Q: Which surface of the target does this minibinder cover? The target is a polymerase nucleotidyl transferase domain-containing protein from the Bacteroidota/Chlorobiota group, and these are the starting sequences.
Target: MIANIDQTRLEKICQKFGITELSLFGSAIRDDFSEASDIDILVNFEKESVPTLFRFEELRLELQELFGRDIDLLTKRSIEKSRNRYRRQKILGNHRVIYAA
Starting binder: QQQQQQQLSSAKYARLYKRDKKRFRSFLKKQLKKVEKKSSDPAKKRRFIKIFERILKIAEKNPKGSPQFDTLMDLFLDEAERLDNQ

Here is the predicted structure of the unmutated complex.
Amino acid sequence: MIANIDQTRLEKICQKFGITELSLFGSAIRDDFSEASDIDILVNFEKESVPTLFRFEELRLELQELFGRDIDLLTKRSIEKSRNRYRRQKILGNHRVIYAA
Amino acid sequence: QQQQQQQLSSAKYARLYKRDKKRFRSFLKKQLKKVEKKSSDPAKKRRFIKIFERILKIAEKNPKGSPQFDTLMDLFLDEAERLDNQ
């Protein structure tokens, strides 16, 4: 499990990109998390702050610098709209919120 | 309606990657060539190449599909559509 998150820098990133909620899921919240593991992040944006492709990639890179690890980033909207019921339930039922506006 | 079309499109491309990786890569290369022809900005071209590589990395890591693939693919298709409308 990830420890020692710099909350001040996380807050600044989230405010910059209009994020309302940012959560960890997948291996980042499990006991098998290792120093080589990628970090899976789920984000939700303010309605008017939904990013374009390049803005979304910019966010991923800023989070990568913050965590010192590769980031796999997805939106809460995408997972809620997913027709894969198992995946939707697994991620939405197994995430840890680390920022909420 | 627009969101529904994008969601169906990304699901289509996730299935295409599973069935025919060569055809999927060809589709992505075609989109990259669009960026090269419609933009003279080398920074935008490099950013598209990095995103192209990341889509392939996520697809290879999760060959049955993943929500990370769907998210990035939806945004990629949105951007390709914007280029077509310029």

A: It covers a patch with two characters. One part is greasy: the target's Leu53, Phe54 and Phe56, with Leu74 nearby. The other is charged: the acids Asp38, Asp40, Asp70 and Asp72, with the bases Arg60 and Arg87 close by. The binder's helix 3 and helix 4, and the loop joining them, make nearly all the contacts. The structures are modelled, and each effect on binding is likewise computed, not measured by experiment.

Q: Start with helix 4. Binder Leu75 packs on target Leu53 and Phe56, while its neighbour Phe76 only grazes Leu53. Does the L75F, F76D mutant improve predicted affinity?

A: No, predicted affinity drops, by a large margin. Phe75 reaches more of the target, including Phe45, Val50 and Pro51, but Asp76 has no lasting contact. The binder shifts, and Lys44 and Arg47 lose their hold on Phe54. The bulkier Phe75 may fit poorly, though the two swaps can't be separated. The starting design remains the incumbent.

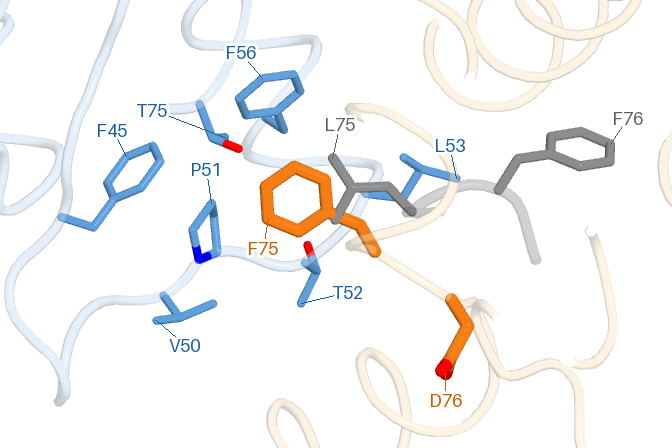
L75F and F76D beside target residues Leu53, Phe56 and Pro51, with the old side chains in gray, the new ones in orange and the target in blue. Only one of the repeated predictions is pictured each time, with dashes for its possible hydrogen bonds; the text goes by what most predictions agree on, which may be fewer bonds.

Q: Next, Q6Y with I58Y. Gln6, in helix 1, has no lasting target contact; Ile58, in helix 3, just brushes Asp72. Does this mutant lose or gain predicted affinity relative to the incumbent?

A: It gains, plainly. Tyr58 now hydrogen-bonds to Asp72 and packs against it, while Tyr6 still touches nothing on the target. A polar hydroxyl plausibly suits an acid better than Ile's greasy chain does, but the pair was tried together. Both swaps carry forward into the incumbent.

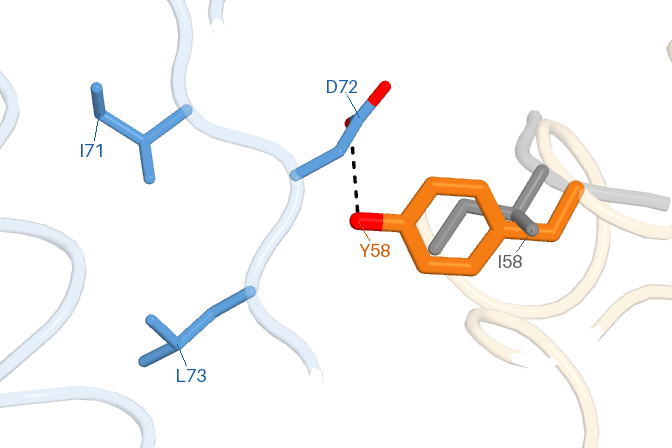
I58Y beside target residues Ile71, Asp72 and Leu73.

Q: Y58V would take away that tyrosine. It comes with T71V in helix 4, where Thr71 packs on Phe56 and Leu74 and hydrogen-bonds to Ser78. Does the mutant sacrifice predicted binding strength?

A: No, predicted strength is about the same. Val58 only skims Asp72, and Val71 keeps Phe56 but not Leu74 or the Ser78 bond. One swap may offset the other; the contacts don't settle it. The incumbent keeps Tyr58 and Thr71.

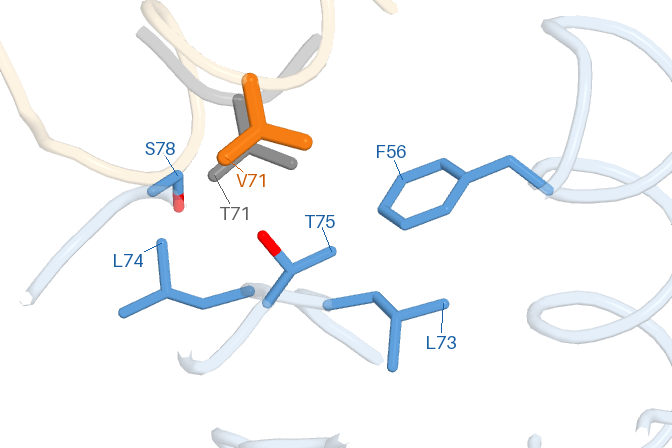
T71V beside target residues Phe56, Leu74 and Ser78.

Q: Try T71V with F48L instead. Phe48, in helix 3, packs on Leu53 and Phe54; Thr71 has the contacts just described. Does predicted affinity improve?

A: No, it holds roughly steady. Leu48 keeps Phe54 but loses Leu53, as a smaller side chain might. Val71 packs on Phe56, Thr75 and Ser78. A loss at one site could hide a gain at the other, so the incumbent is unchanged.

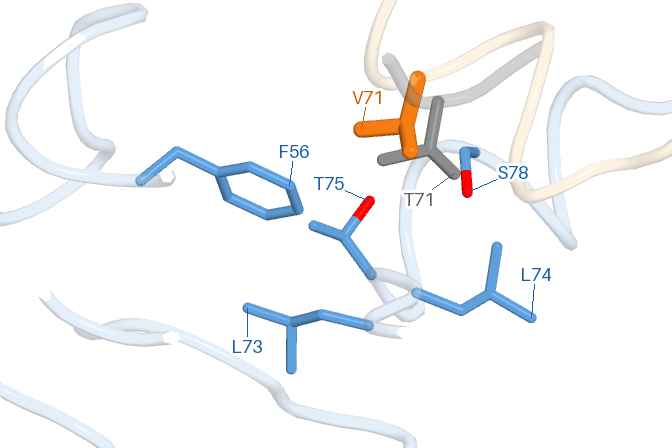
T71V beside target residues Phe56, Thr75 and Ser78.

Q: And T71V with D78E? Thr71 still has its packing and its Ser78 bond, while Asp78, also in helix 4, has no lasting target contact. Is predicted affinity lost or gained?

A: Gained, plainly. Val71 packs on Phe56, Thr75 and Ser78, giving up the hydrogen bond; Glu78 makes no lasting contact. A greasy side chain plausibly suits the ground beside Phe56, but D78E could contribute in a way the contacts don't show. Both swaps join the incumbent.

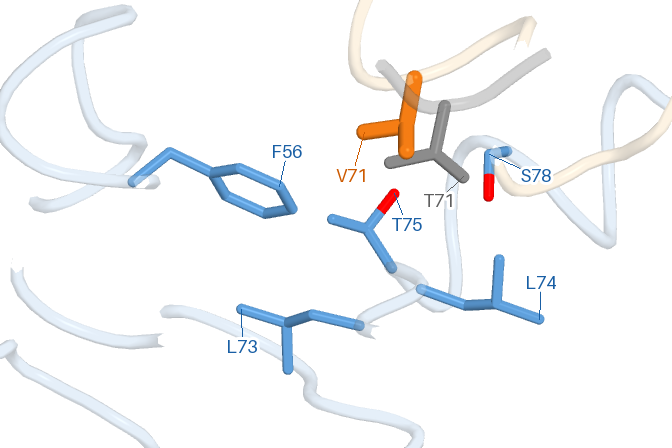
T71V beside target residues Phe56, Leu74, Thr75 and Ser78.

Q: Now the charged side of helix 3. Arg54 forms salt bridges with Asp70 and Asp72, hydrogen-bonds to the backbone of Ile71, and packs on Arg60 despite the like charge. Lys44 packs on Phe54. Does K44Y with R54H sacrifice predicted strength?

A: Yes, predicted strength is plainly sacrificed. Tyr44 still packs on Phe54. His54 keeps only Arg60, through packing and a hydrogen bond, and Lys57 loses its salt bridge with Asp70. Weaker pairing with the acids is a likely reason, though K44Y may share the blame. The incumbent stays.

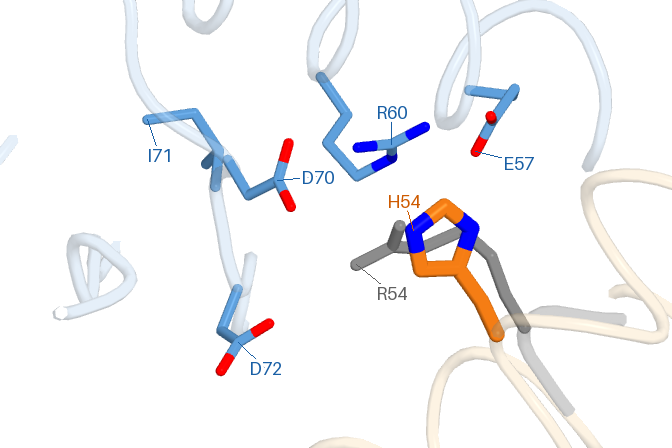
R54H beside target residues Arg60, Asp70, Ile71 and Asp72.

Q: Consider K44L with P67K. Lys44 packs on Phe54; Pro67, at helix 4, packs on Leu74, Ile79 and Arg87. Does the mutant improve predicted affinity?

A: No, predicted affinity falls heavily. Leu44 keeps Phe54, and Lys67 keeps Leu74 and Ile79 but loses Arg87. Placing a positive lysine near a positive arginine may be unfavourable, although the swaps weren't tested apart. The incumbent stands.

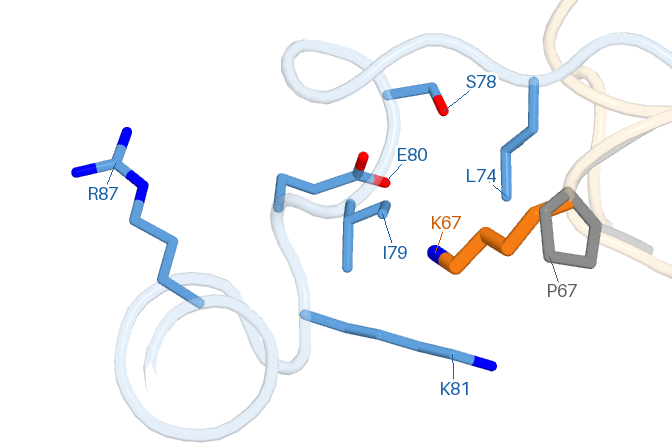
P67K beside target residues Leu74, Ile79 and Arg87.

Q: Back to Leu75, on Leu53 and Phe56, and Phe76, just touching Leu53. Does L75M with F76H lose or gain predicted affinity against the incumbent?

A: It loses a great deal. The binder settles in a different pose: Met75 packs on Val50 and Arg77, while His76 hydrogen-bonds to the backbone of Pro51 and packs on Thr52. The greasy contacts of Leu75 are gone, which may explain the loss, but it can't be pinned on either swap. The incumbent is unchanged.

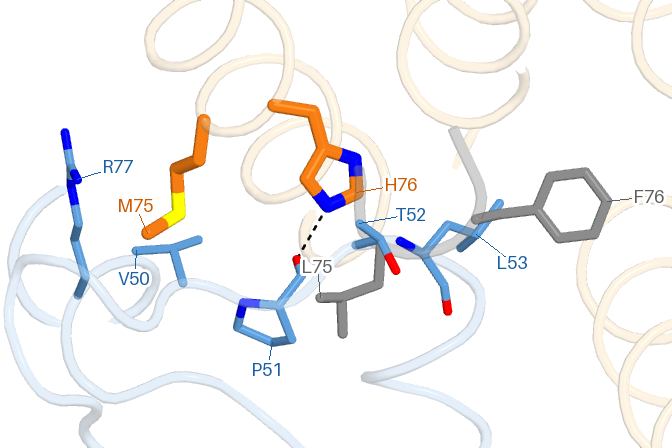
L75M and F76H near target residues Val50, Pro51, Thr52, Leu53 and Arg77, with the old binder laid onto the new pose.

Q: What about A14Y with N62K? Ala14, in helix 1, has no lasting target contact, and Asn62, in the loop, barely meets Arg87. Is predicted binding strength sacrificed?

A: No, predicted strength plainly improves. Neither Tyr14 nor Lys62 makes a lasting contact. Elsewhere, the backbone of Gly65 hydrogen-bonds to Arg87, Gln68 hydrogen-bonds to Asp40, and Pro67 trades Ile79 for Ile91. Why these distant swaps would cause that isn't clear from the contacts. Both carry forward.

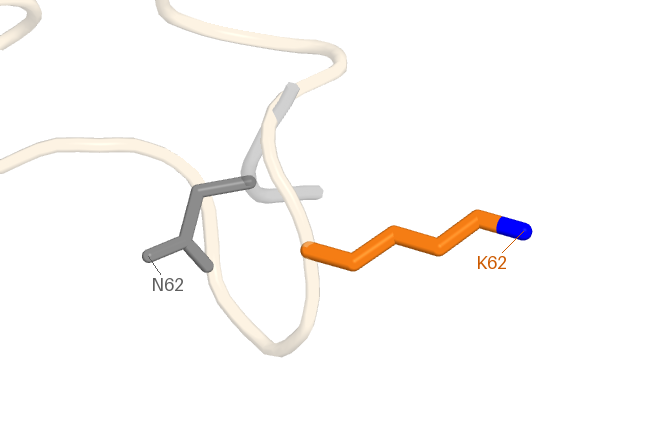
N62K with the old binder laid onto the new pose; no target residue is close enough to be drawn.

Q: Arg54 still bridges Asp70 and Asp72, bonds to the backbone of Ile71 and packs on Arg60; Phe76 still only grazes Leu53. Does R54Y with F76Y improve predicted affinity?

A: No, it drops sharply in the prediction. Tyr54 hydrogen-bonds to Arg60 and packs on it, but has no charge to pair with the acids. Lys57 also loses its salt bridges with Asp38, Asp70 and Asp72, though Lys62 gains one with Asp72. Tyr76 touches Leu53 as lightly as before. The lost charge pairing is a plausible cause, not an isolated one. The incumbent holds.

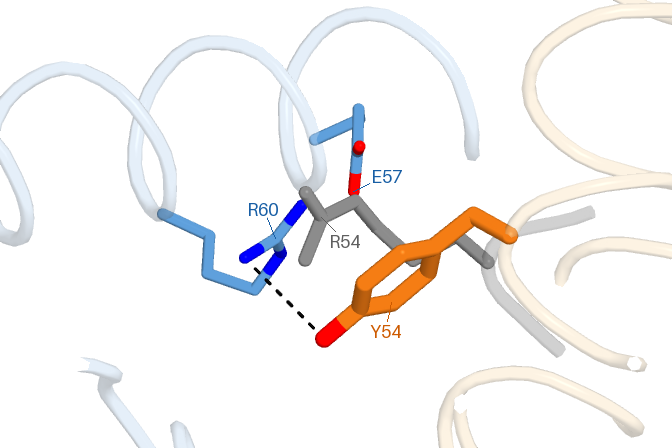
R54Y beside target residues Glu57 and Arg60, with the old binder laid onto the new pose.

Q: L8D with E79I pairs helix 1 with helix 4. Leu8 slightly touches Arg83; Glu79 packs on Leu53 and Phe54. Is predicted affinity lost or gained?

A: Lost, by a wide margin. The model can't place this mutant reliably on the target, so there are no new contacts to interpret and no clear reason to offer for either swap. The incumbent remains.

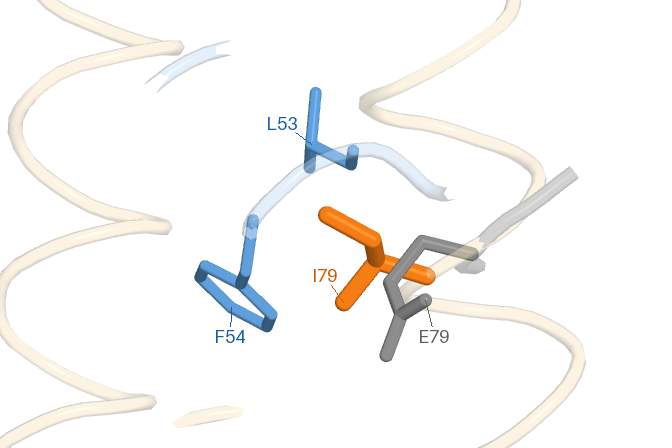
E79I beside target residues Leu53 and Phe54, with the variant laid onto the earlier design's pose.

Q: Does L72E with R82Q sacrifice predicted strength? Both sit in helix 4: Leu72 packs on Phe56, and Arg82 lightly touches Thr52.

A: Yes, a large share of it. Glu72 still packs on Phe56, while Gln82 has no lasting contact. Arg54 turns to Glu57 and loses Asp70, Asp72 and the Ile71 backbone. A charged side chain is probably a poor match for Phe56, though R82Q can't be excluded. The incumbent stays.

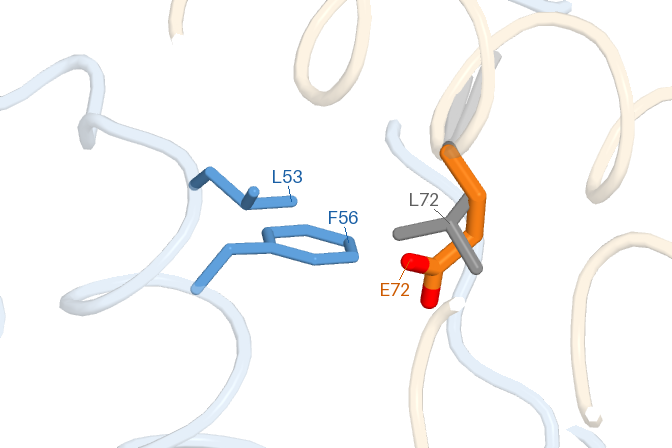
L72E beside target residues Leu53 and Phe56.

Q: R54K at least preserves the positive charge. It comes with L75F; Arg54 has its acid and Arg60 contacts, Leu75 its packing on Leu53 and Phe56. Does predicted affinity improve?

A: No, it falls steeply. Lys54 keeps Arg60 and the Asp70 salt bridge, but not Asp72 or the Ile71 backbone. Phe75 adds Pro51 and Thr75 to its packing. Lysine's simpler charged group may not replace all that arginine does, but L75F clouds the verdict. The incumbent is unchanged.

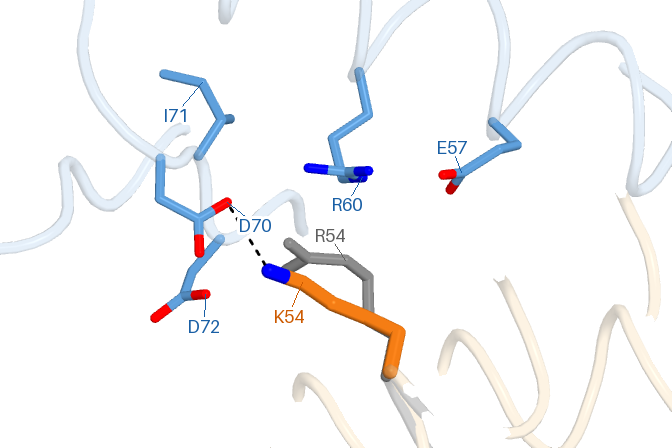
R54K beside target residues Arg60, Asp70, Ile71 and Asp72.

Q: Then Q3L with F76K. Gln3, in helix 1, has no lasting target contact, and Phe76 just reaches Leu53. Does the mutant lose or gain predicted affinity?

A: It loses heavily. No trustworthy placement emerges, so the new contacts are unknown. Swapping a greasy aromatic for a charged lysine may hurt, but the contacts can't confirm it. The incumbent stands.

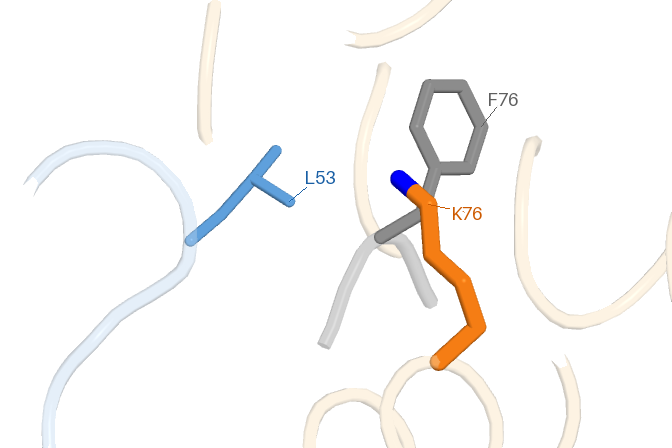
F76K beside target residue Leu53, with the variant laid onto the earlier design's pose.

Q: F76L stays greasy. It is paired with Y58Q, which replaces the tyrosine that bonds to and packs on Asp72; Phe76 still has its faint touch on Leu53. Is predicted strength sacrificed?

A: Yes, severely. Again the modelled pose is too uncertain to read. Gln58 is polar but lacks tyrosine's aromatic ring, and Leu76 lacks phenylalanine's; either loss might matter. The incumbent keeps both aromatics.

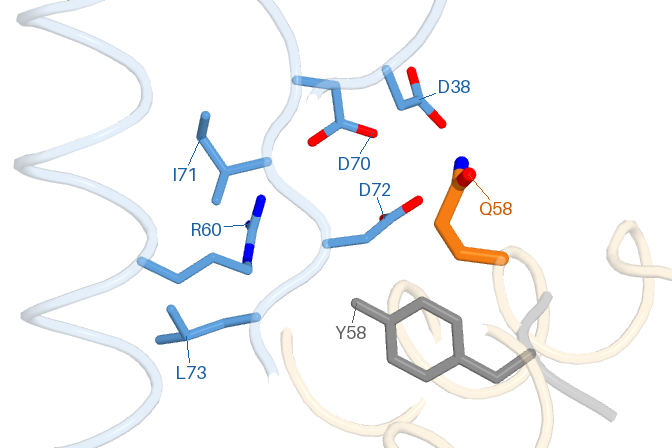
Y58Q beside target residues Asp70, Ile71 and Asp72, with the variant laid onto the earlier design's pose.

Q: Q68M with L75V, both in helix 4: Gln68 hydrogen-bonds to Asp40 and to the backbone of Asp72, and packs on Asp72, Leu73 and Leu74. Leu75 packs on Leu53 and Phe56. Does predicted affinity improve?

A: No, it drops greatly, and the mutant has no dependable pose. Methionine can't readily replace glutamine's hydrogen bonds, and valine is smaller than leucine; either could contribute. The incumbent is retained.

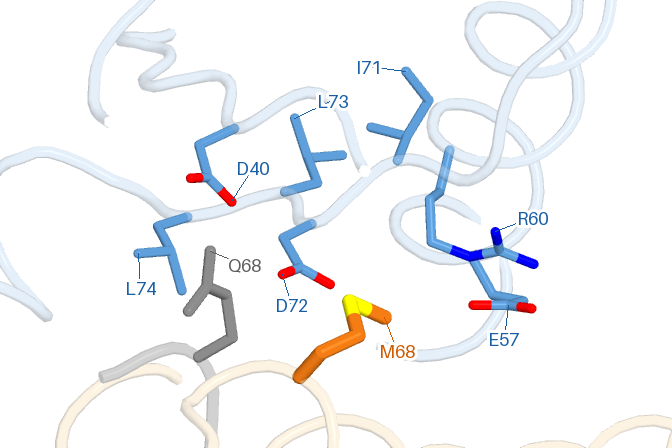
Q68M beside target residues Asp40, Asp72, Leu73 and Leu74.

Q: Which design is best overall, then?

A: The incumbent carrying Q6Y, A14Y, I58Y, N62K, T71V and D78E. Its predicted binding is far better than the starting design's.
Final binder: QQQQQYQLSSAKYYRLYKRDKKRFRSFLKKQLKKVEKKSSDPAKKRRFIKIFERILKYAEKKPKGSPQFDVLMDLFLEEAERLDNQ

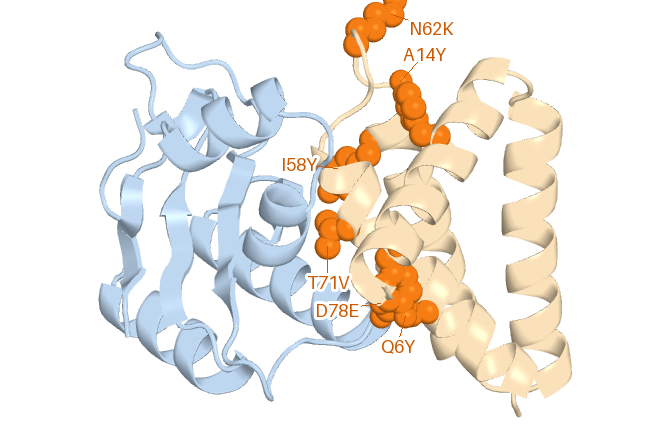
The whole final complex, with the target in pale blue, the binder in pale orange and the side chains that differ from the start as orange spheres.

Q: What does this target want from a binder?

A: The predictions favor a greasy face on helix 4. Leu75 sits on Leu53 and Phe56, and every mutant with Phe, Met or Val there fares far worse, always alongside another swap. Leu72 also belongs on Phe56, where glutamate looks risky. Val71 appears in a gain and in two level results, so it is promising rather than proven. On helix 3, Phe48 and Ile51 serve the same greasy patch, though F48L appears in a level result.

Facing the acids, the predictions favor positive charge. Arg54 is best left alone: His, Tyr and Lys each lose some of its contacts, and all appear in losing mutants. Lys57 and Lys61 also pair with the acids, but neither is tested by a swap. Tyr58 suits Asp72, yet Val58 appears in a level result, so its benefit is uncertain. Gln68 offers hydrogen bonds that a greasy replacement would give up. Near Arg87, Pro67 looks safer than another positive charge.

Phe76 deserves caution. Asp, His, Tyr, Lys and Leu all appear there in far weaker mutants, although it hardly meets the target. It may help hold the binder itself together, but that is a guess, and each of those swaps had a partner.